A minibinder for a spider condensin subunit

The target was the condensin complex subunit 1 C-terminal domain-containing protein of Araneus ventricosus, or possibly one domain of it: MTITLFVLASRDTNIIVRKQIIQSLTNILETYPDNPKAQECWLKCVFPLVQDPENTVQAKVLGVVEEKFLQNMLSDRNEEREALFLLLEKLAHGEYLPYQRYLRKAFKCWQNEKKLK

The starting design was an 80-residue minibinder: MSRRRIRALARRYRRSLRRAVRRRNPEDAIDDAIDMLVEFYRALKRLAGSGDPPDLVADIFVDELLYAGELVGARRRRRQ

The site was a largely helical surface of the target, where the nonpolar M73, F85, L88, L91, L103 and F107 lay among the charged R81, E82, E89, R104 and K108. The binder met it with its second and third helices. All structures and effects reported here came from computational prediction, not measurement. Each mutant was made from, and compared with, the best design available at the time, called the working design.

1. F61A removed a ring in the binder's third helix that had rested against the target's F107. The mutant was predicted to bind far more weakly, and no reliable bound arrangement emerged. Alanine probably left too little nonpolar bulk to cover F107. The starting sequence remained the working design.

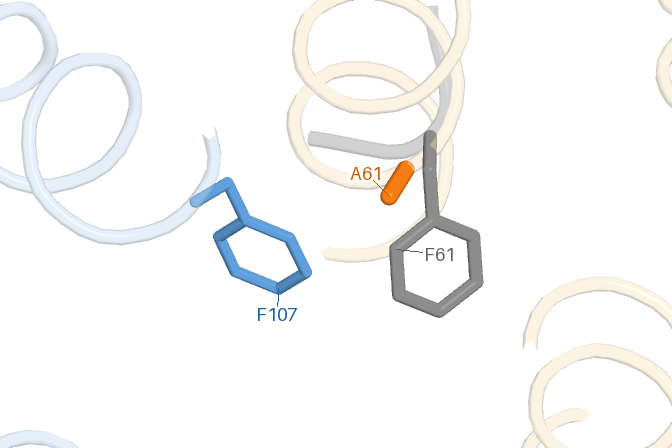
F61A beside the target's F107, with the old side chain in gray, the new one in orange and target residues in blue. Each close-up shows one of several predicted models, with close polar atoms joined by dashes; the text counts only contacts that most of the models share.

2. A68K lengthened and charged a third-helix residue that had only grazed the target's F85. The modelled interface deteriorated severely, leaving no credible complex, and the replacement was dropped. The slight original contact may have concealed a confined space with no room for lysine.

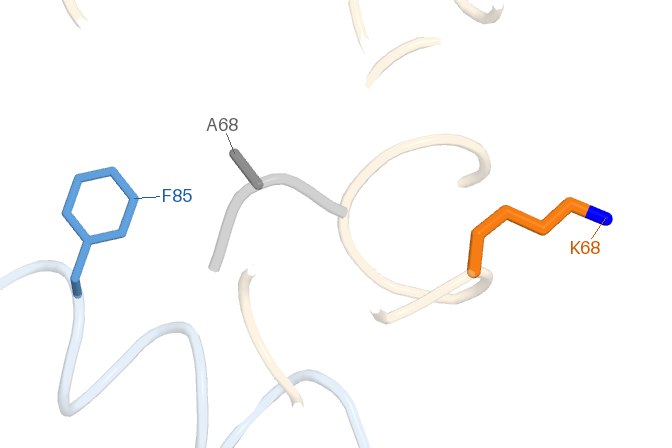
A68K, overlaid on the earlier design's pose, near the target's F85.

3. In the second helix, I30V took one carbon from a side chain lying against the target's R81, E82 and F85. This mutant came out far behind in the prediction and was discarded. It could not be docked with confidence, which suggested that the full reach of isoleucine mattered here.

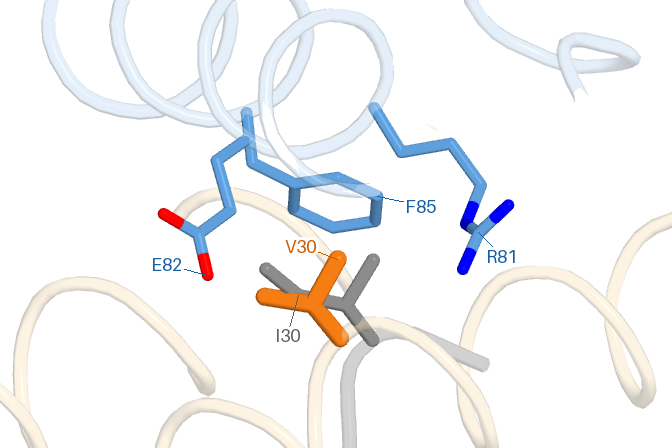
I30V with the target's R81, E82 and F85.

4. V62F put an aromatic ring where a third-helix valine had nestled among the target's L103, R104 and F107. A much weaker binder was expected, so valine stayed. The position of the binder became uncertain, probably because the ring was too large for the space.

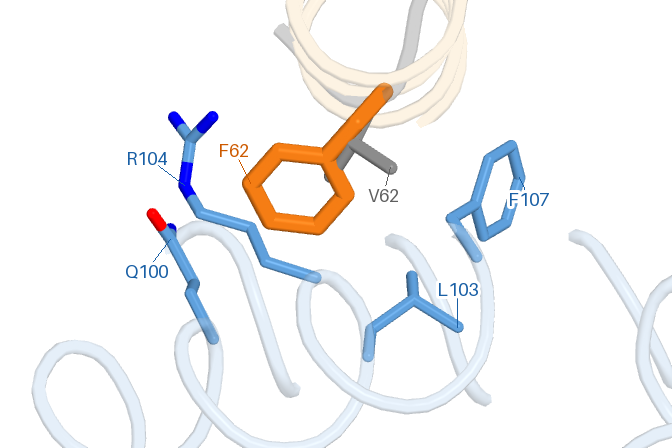
V62F among the target's Q100, L103, R104 and F107.

5. R76K exchanged one positive residue for another at a third-helix position with no persistent target contact. The mutant was predicted to bind more weakly and was not kept. Lysine made no lasting contact either, while the target's M73 lost the binder's L65 and gained its F61. These shifts did not clearly explain the result.

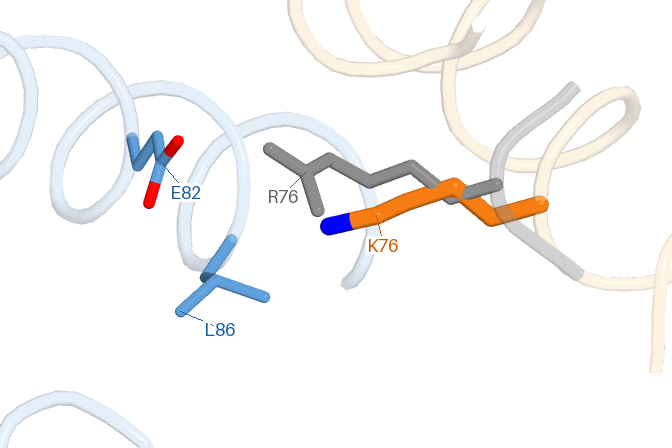
R76K with the target's E82 and L86.

6. D59Y replaced a third-helix aspartate that formed salt bridges with the target's R104 and K108, as well as a backbone hydrogen bond with R104. The modelled interface deteriorated sharply, and the replacement was rejected. Tyrosine merely leaned on R104, and the binder's Y41 and A58 lost their respective links to the target's Q111 and K108. A neutral ring apparently could not stand in for a carboxylate between two positive charges.

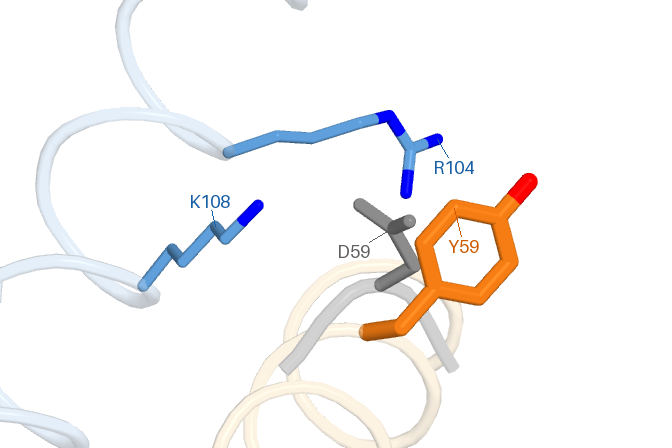
D59Y beside the target's R104 and K108.

7. A68S added a hydroxyl to the alanine at the edge of the target's F85. The prediction placed this mutant far behind, without a dependable binding mode, and alanine was retained. Since even this small addition was costly, the position may have been both cramped and ill suited to a polar group.

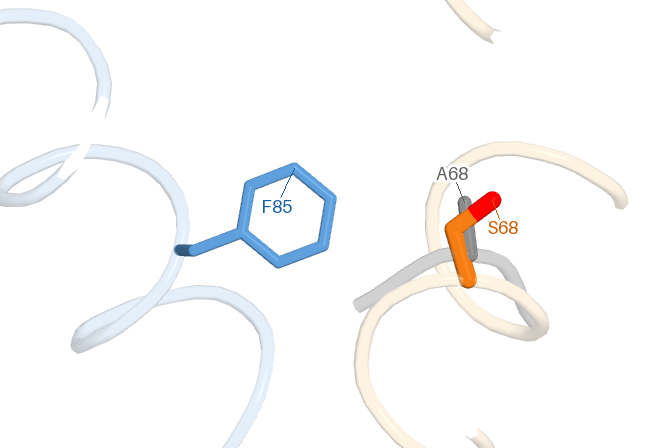
A68S next to the target's F85.

8. L65R introduced a charge in place of a third-helix leucine that touched the target's M73, L88 and F107. Binding was predicted to be much weaker, and the mutant was set aside. No convincing complex formed, plausibly because burying arginine among three nonpolar residues would strip it of water without supplying a partner.

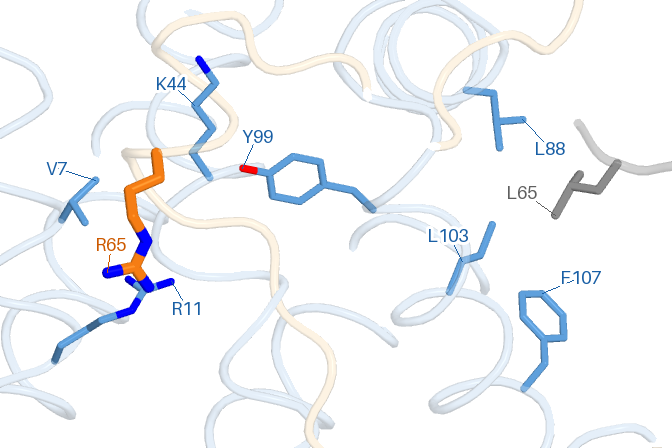
L65R, overlaid on the earlier design's pose, with the target's V7, R11, K44, L88, Y99, L103 and F107.

9. A33E placed an acid in the second helix, where alanine had sat against the target's F85. The mutant was expected to be a far weaker binder and was not pursued. Its placement on the target was unresolved. A long, charged side chain was probably a poor match for a close nonpolar contact.

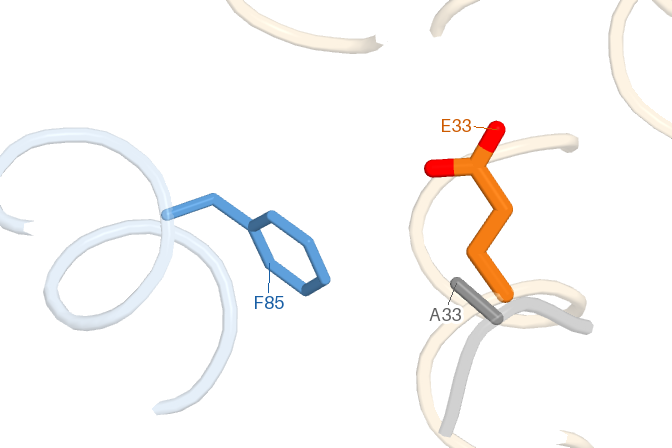
A33E against the target's F85.

10. I34A trimmed a second-helix side chain that had touched the target's M73, R81 and F85. This mutant was predicted to bind more tightly and became the working design. Alanine kept only the R81 contact, but the binder's D31 gained hydrogen bonds with the target's N78 and, through backbone, R81. The binder's E27 gained a backbone hydrogen bond with N78 and no longer lay near the like charge of the target's E82. Less bulk seemed to let the helix settle more favorably, outweighing the lost links from the binder's Y41 and L65 to the target's Q111 and M73.

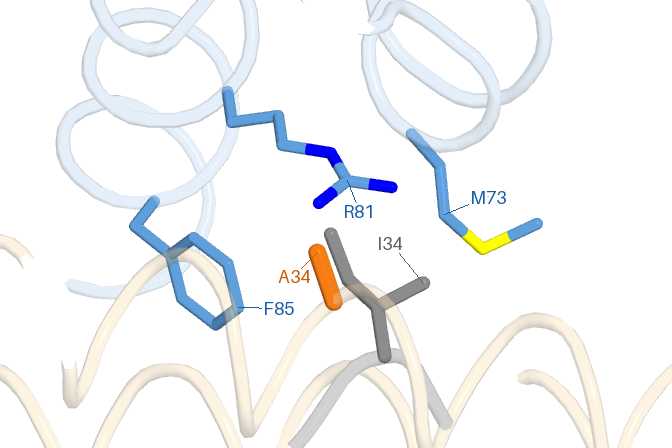
I34A with the target's M73, R81 and F85.

11. With I34A in place, A68I set a larger nonpolar residue where alanine had skimmed the target's F85. The modelled interface deteriorated drastically, with no trustworthy docking, and the replacement was abandoned. Charged, polar and nonpolar substitutes had now all fared badly, pointing to size as the shared constraint.

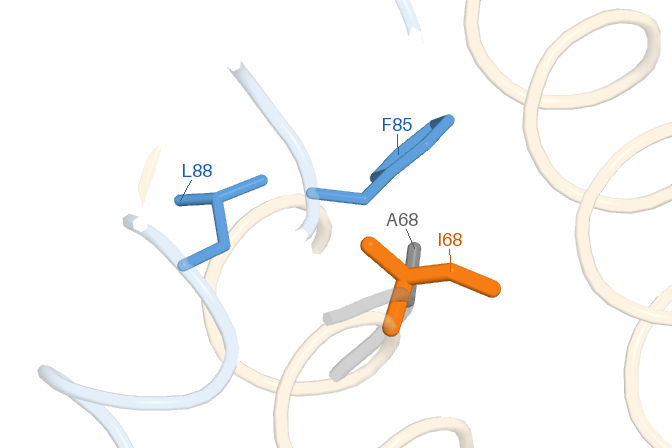
A68I near the target's F85 and L88.

12. L66V shortened a third-helix residue that lay on the target's L91 and Q100. The mutant came out behind in the prediction, so leucine stayed. Valine kept Q100 but touched A92 instead of L91, and the binder's E27 lost its hold on the target's N78. Leucine's length and shape probably suited the approach to L91 better.

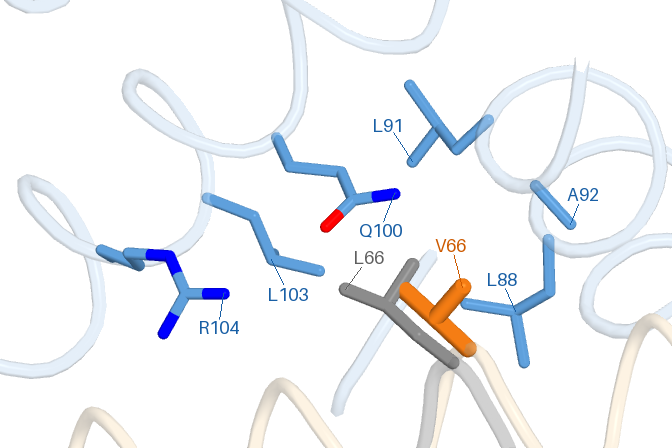
L66V with the target's L88, L91, A92, Q100, L103 and R104.

13. V62Q brought a longer, polar side chain to the valine position enclosed by the target's L103, R104 and F107. It was predicted to bind far more weakly and was discarded. As with phenylalanine, no well-defined complex resulted, so the site appeared to need a compact nonpolar residue.

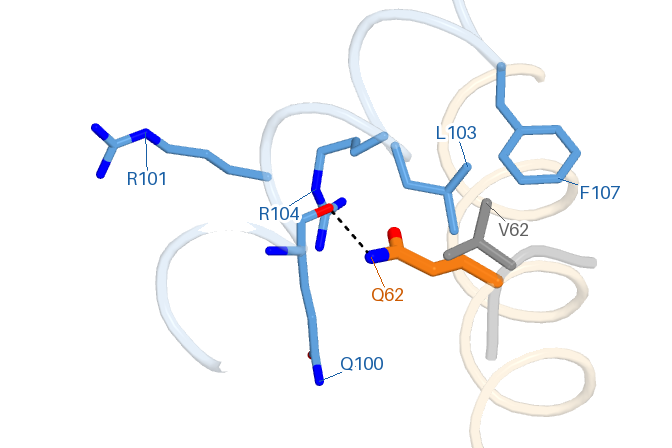
V62Q among the target's Q100, R101, L103, R104 and F107.

14. K45Q neutralized a second-helix lysine that touched the target's L116 and K117 and hydrogen-bonded to the L116 backbone. The modelled interface improved, and the working design became I34A/K45Q. Glutamine formed a hydrogen bond with the target's Q111, and the binder's P54 gained contacts with the target's N112 and K115, although the binder's Y41 left L116. The new bond may have helped, as may the removal of a positive charge beside K117.

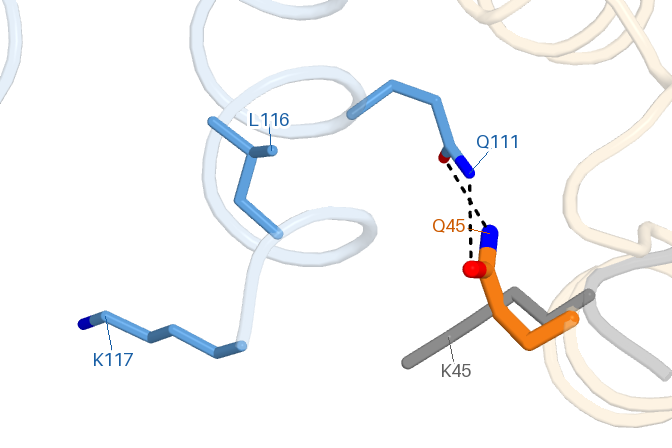
K45Q with the target's Q111, L116 and K117.

15. F61I substituted a branched aliphatic side chain for the ring, which by then touched the target's M73 as well as F107. Predicted binding was essentially unchanged, and the working design kept phenylalanine. Isoleucine contacted only F107. Taken with F61A, this implied that nonpolar bulk against F107 mattered more than aromaticity.

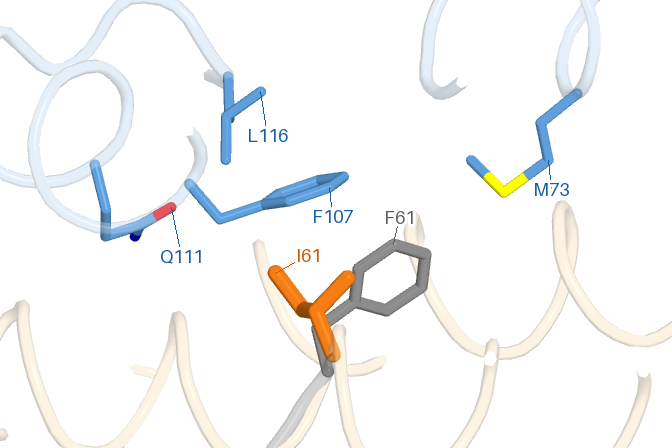
F61I with the target's M73, F107, Q111 and L116.

16. A33K gave a positive side chain to the alanine position facing the target's F85. A much weaker binder was expected, and the mutant was rejected. Lysine still touched F85, but the binder's D31, Q45 and P54 lost their respective links to the target's N78, Q111 and K115, while the binder's Y41 gained contacts with the target's L74 and L116. With both charges disfavored, a long polar residue here seemed to disturb the seating of the helix.

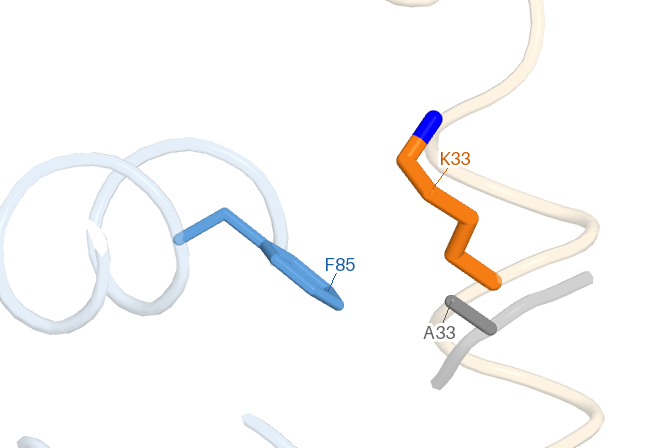
A33K against the target's F85.

17. L66F enlarged the leucine, which in this working design contacted the target's L91, Q100 and L103. The mutant fell far behind in the prediction and was not adopted. The ring kept those partners and added L88, and the binder's Y41 and E70 gained hydrogen bonds with the target's Q111 and H93. However, the binder's L37 and Y41 both lost the target's M73, and Y41 also lost the target's L70. The extra bulk probably shifted the binder at the expense of nonpolar packing elsewhere.

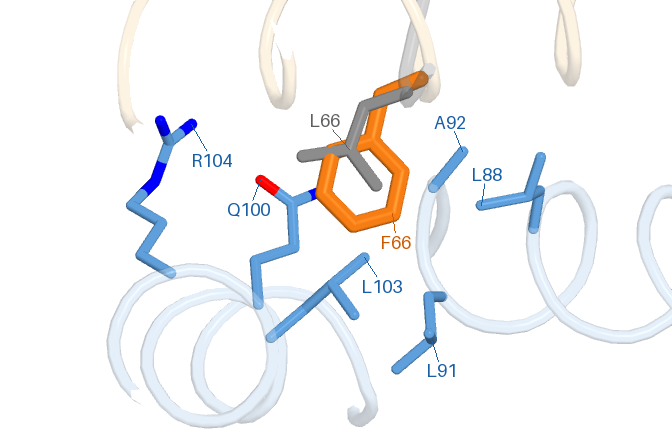
L66F with the target's L88, L91, A92, Q100, L103 and R104.

18. E27A removed a second-helix acid that made only marginal contact with the target's N78. The mutant was predicted to bind more tightly and was carried forward. A27 made a backbone hydrogen bond with N78, while the binder's D31 and A34 came to rest against the target's N78 and F85, respectively. Shedding a long side chain, whose charge had earlier lain near the target's E82, may have allowed a closer fit.

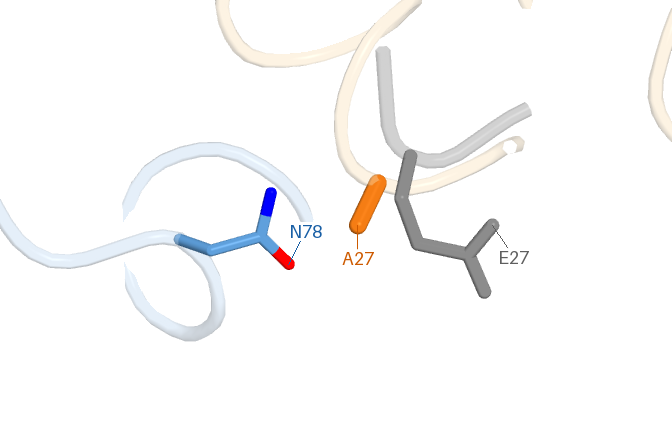
E27A beside the target's N78.

The best design overall was E27A/I34A/K45Q, which had a confidently modelled interface and was predicted to bind far more tightly than the starting design: MSRRRIRALARRYRRSLRRAVRRRNPADAIDDAADMLVEFYRALQRLAGSGDPPDLVADIFVDELLYAGELVGARRRRRQ

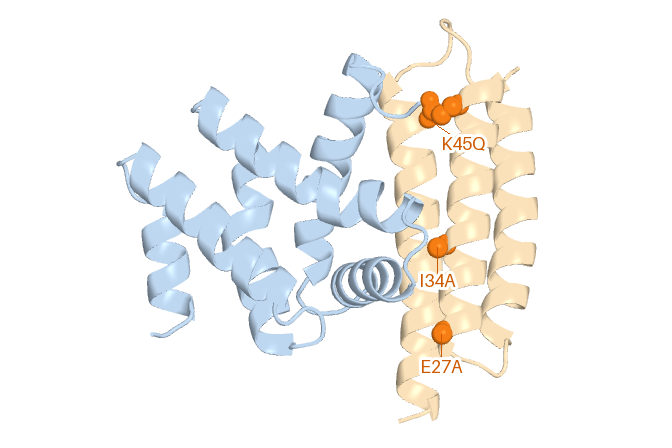
The final complex, with the target in pale blue, the binder in pale orange and the side chains that differ from the start as orange spheres.

The predictions favored a closely fitted nonpolar core. On the binder's third helix, this meant phenylalanine or isoleucine at 61 against the target's F107, valine at 62 against L103, R104 and F107, and leucines at 65 and 66 against L88 and L91. Around the target's F85, they favored isoleucine at binder position 30 and alanines at 33, 34 and 68.

Outside this core, the preferred binder residues were aspartate at 59 for the target's R104 and K108, glutamine at 45 for Q111, and alanine at 27 beside N78. Arginine was preferred to lysine at 76, and in the final model it paired with the target's E89. The binder's D31, D35, D63 and R77 also formed salt bridges, but their contributions were not tested.

The changes to avoid, according to the predictions, were enlarging binder positions 33, 62, 66 or 68, cutting back 30 or 66, reducing 61 to alanine, burying a charge at 65, and giving up the acid at 59.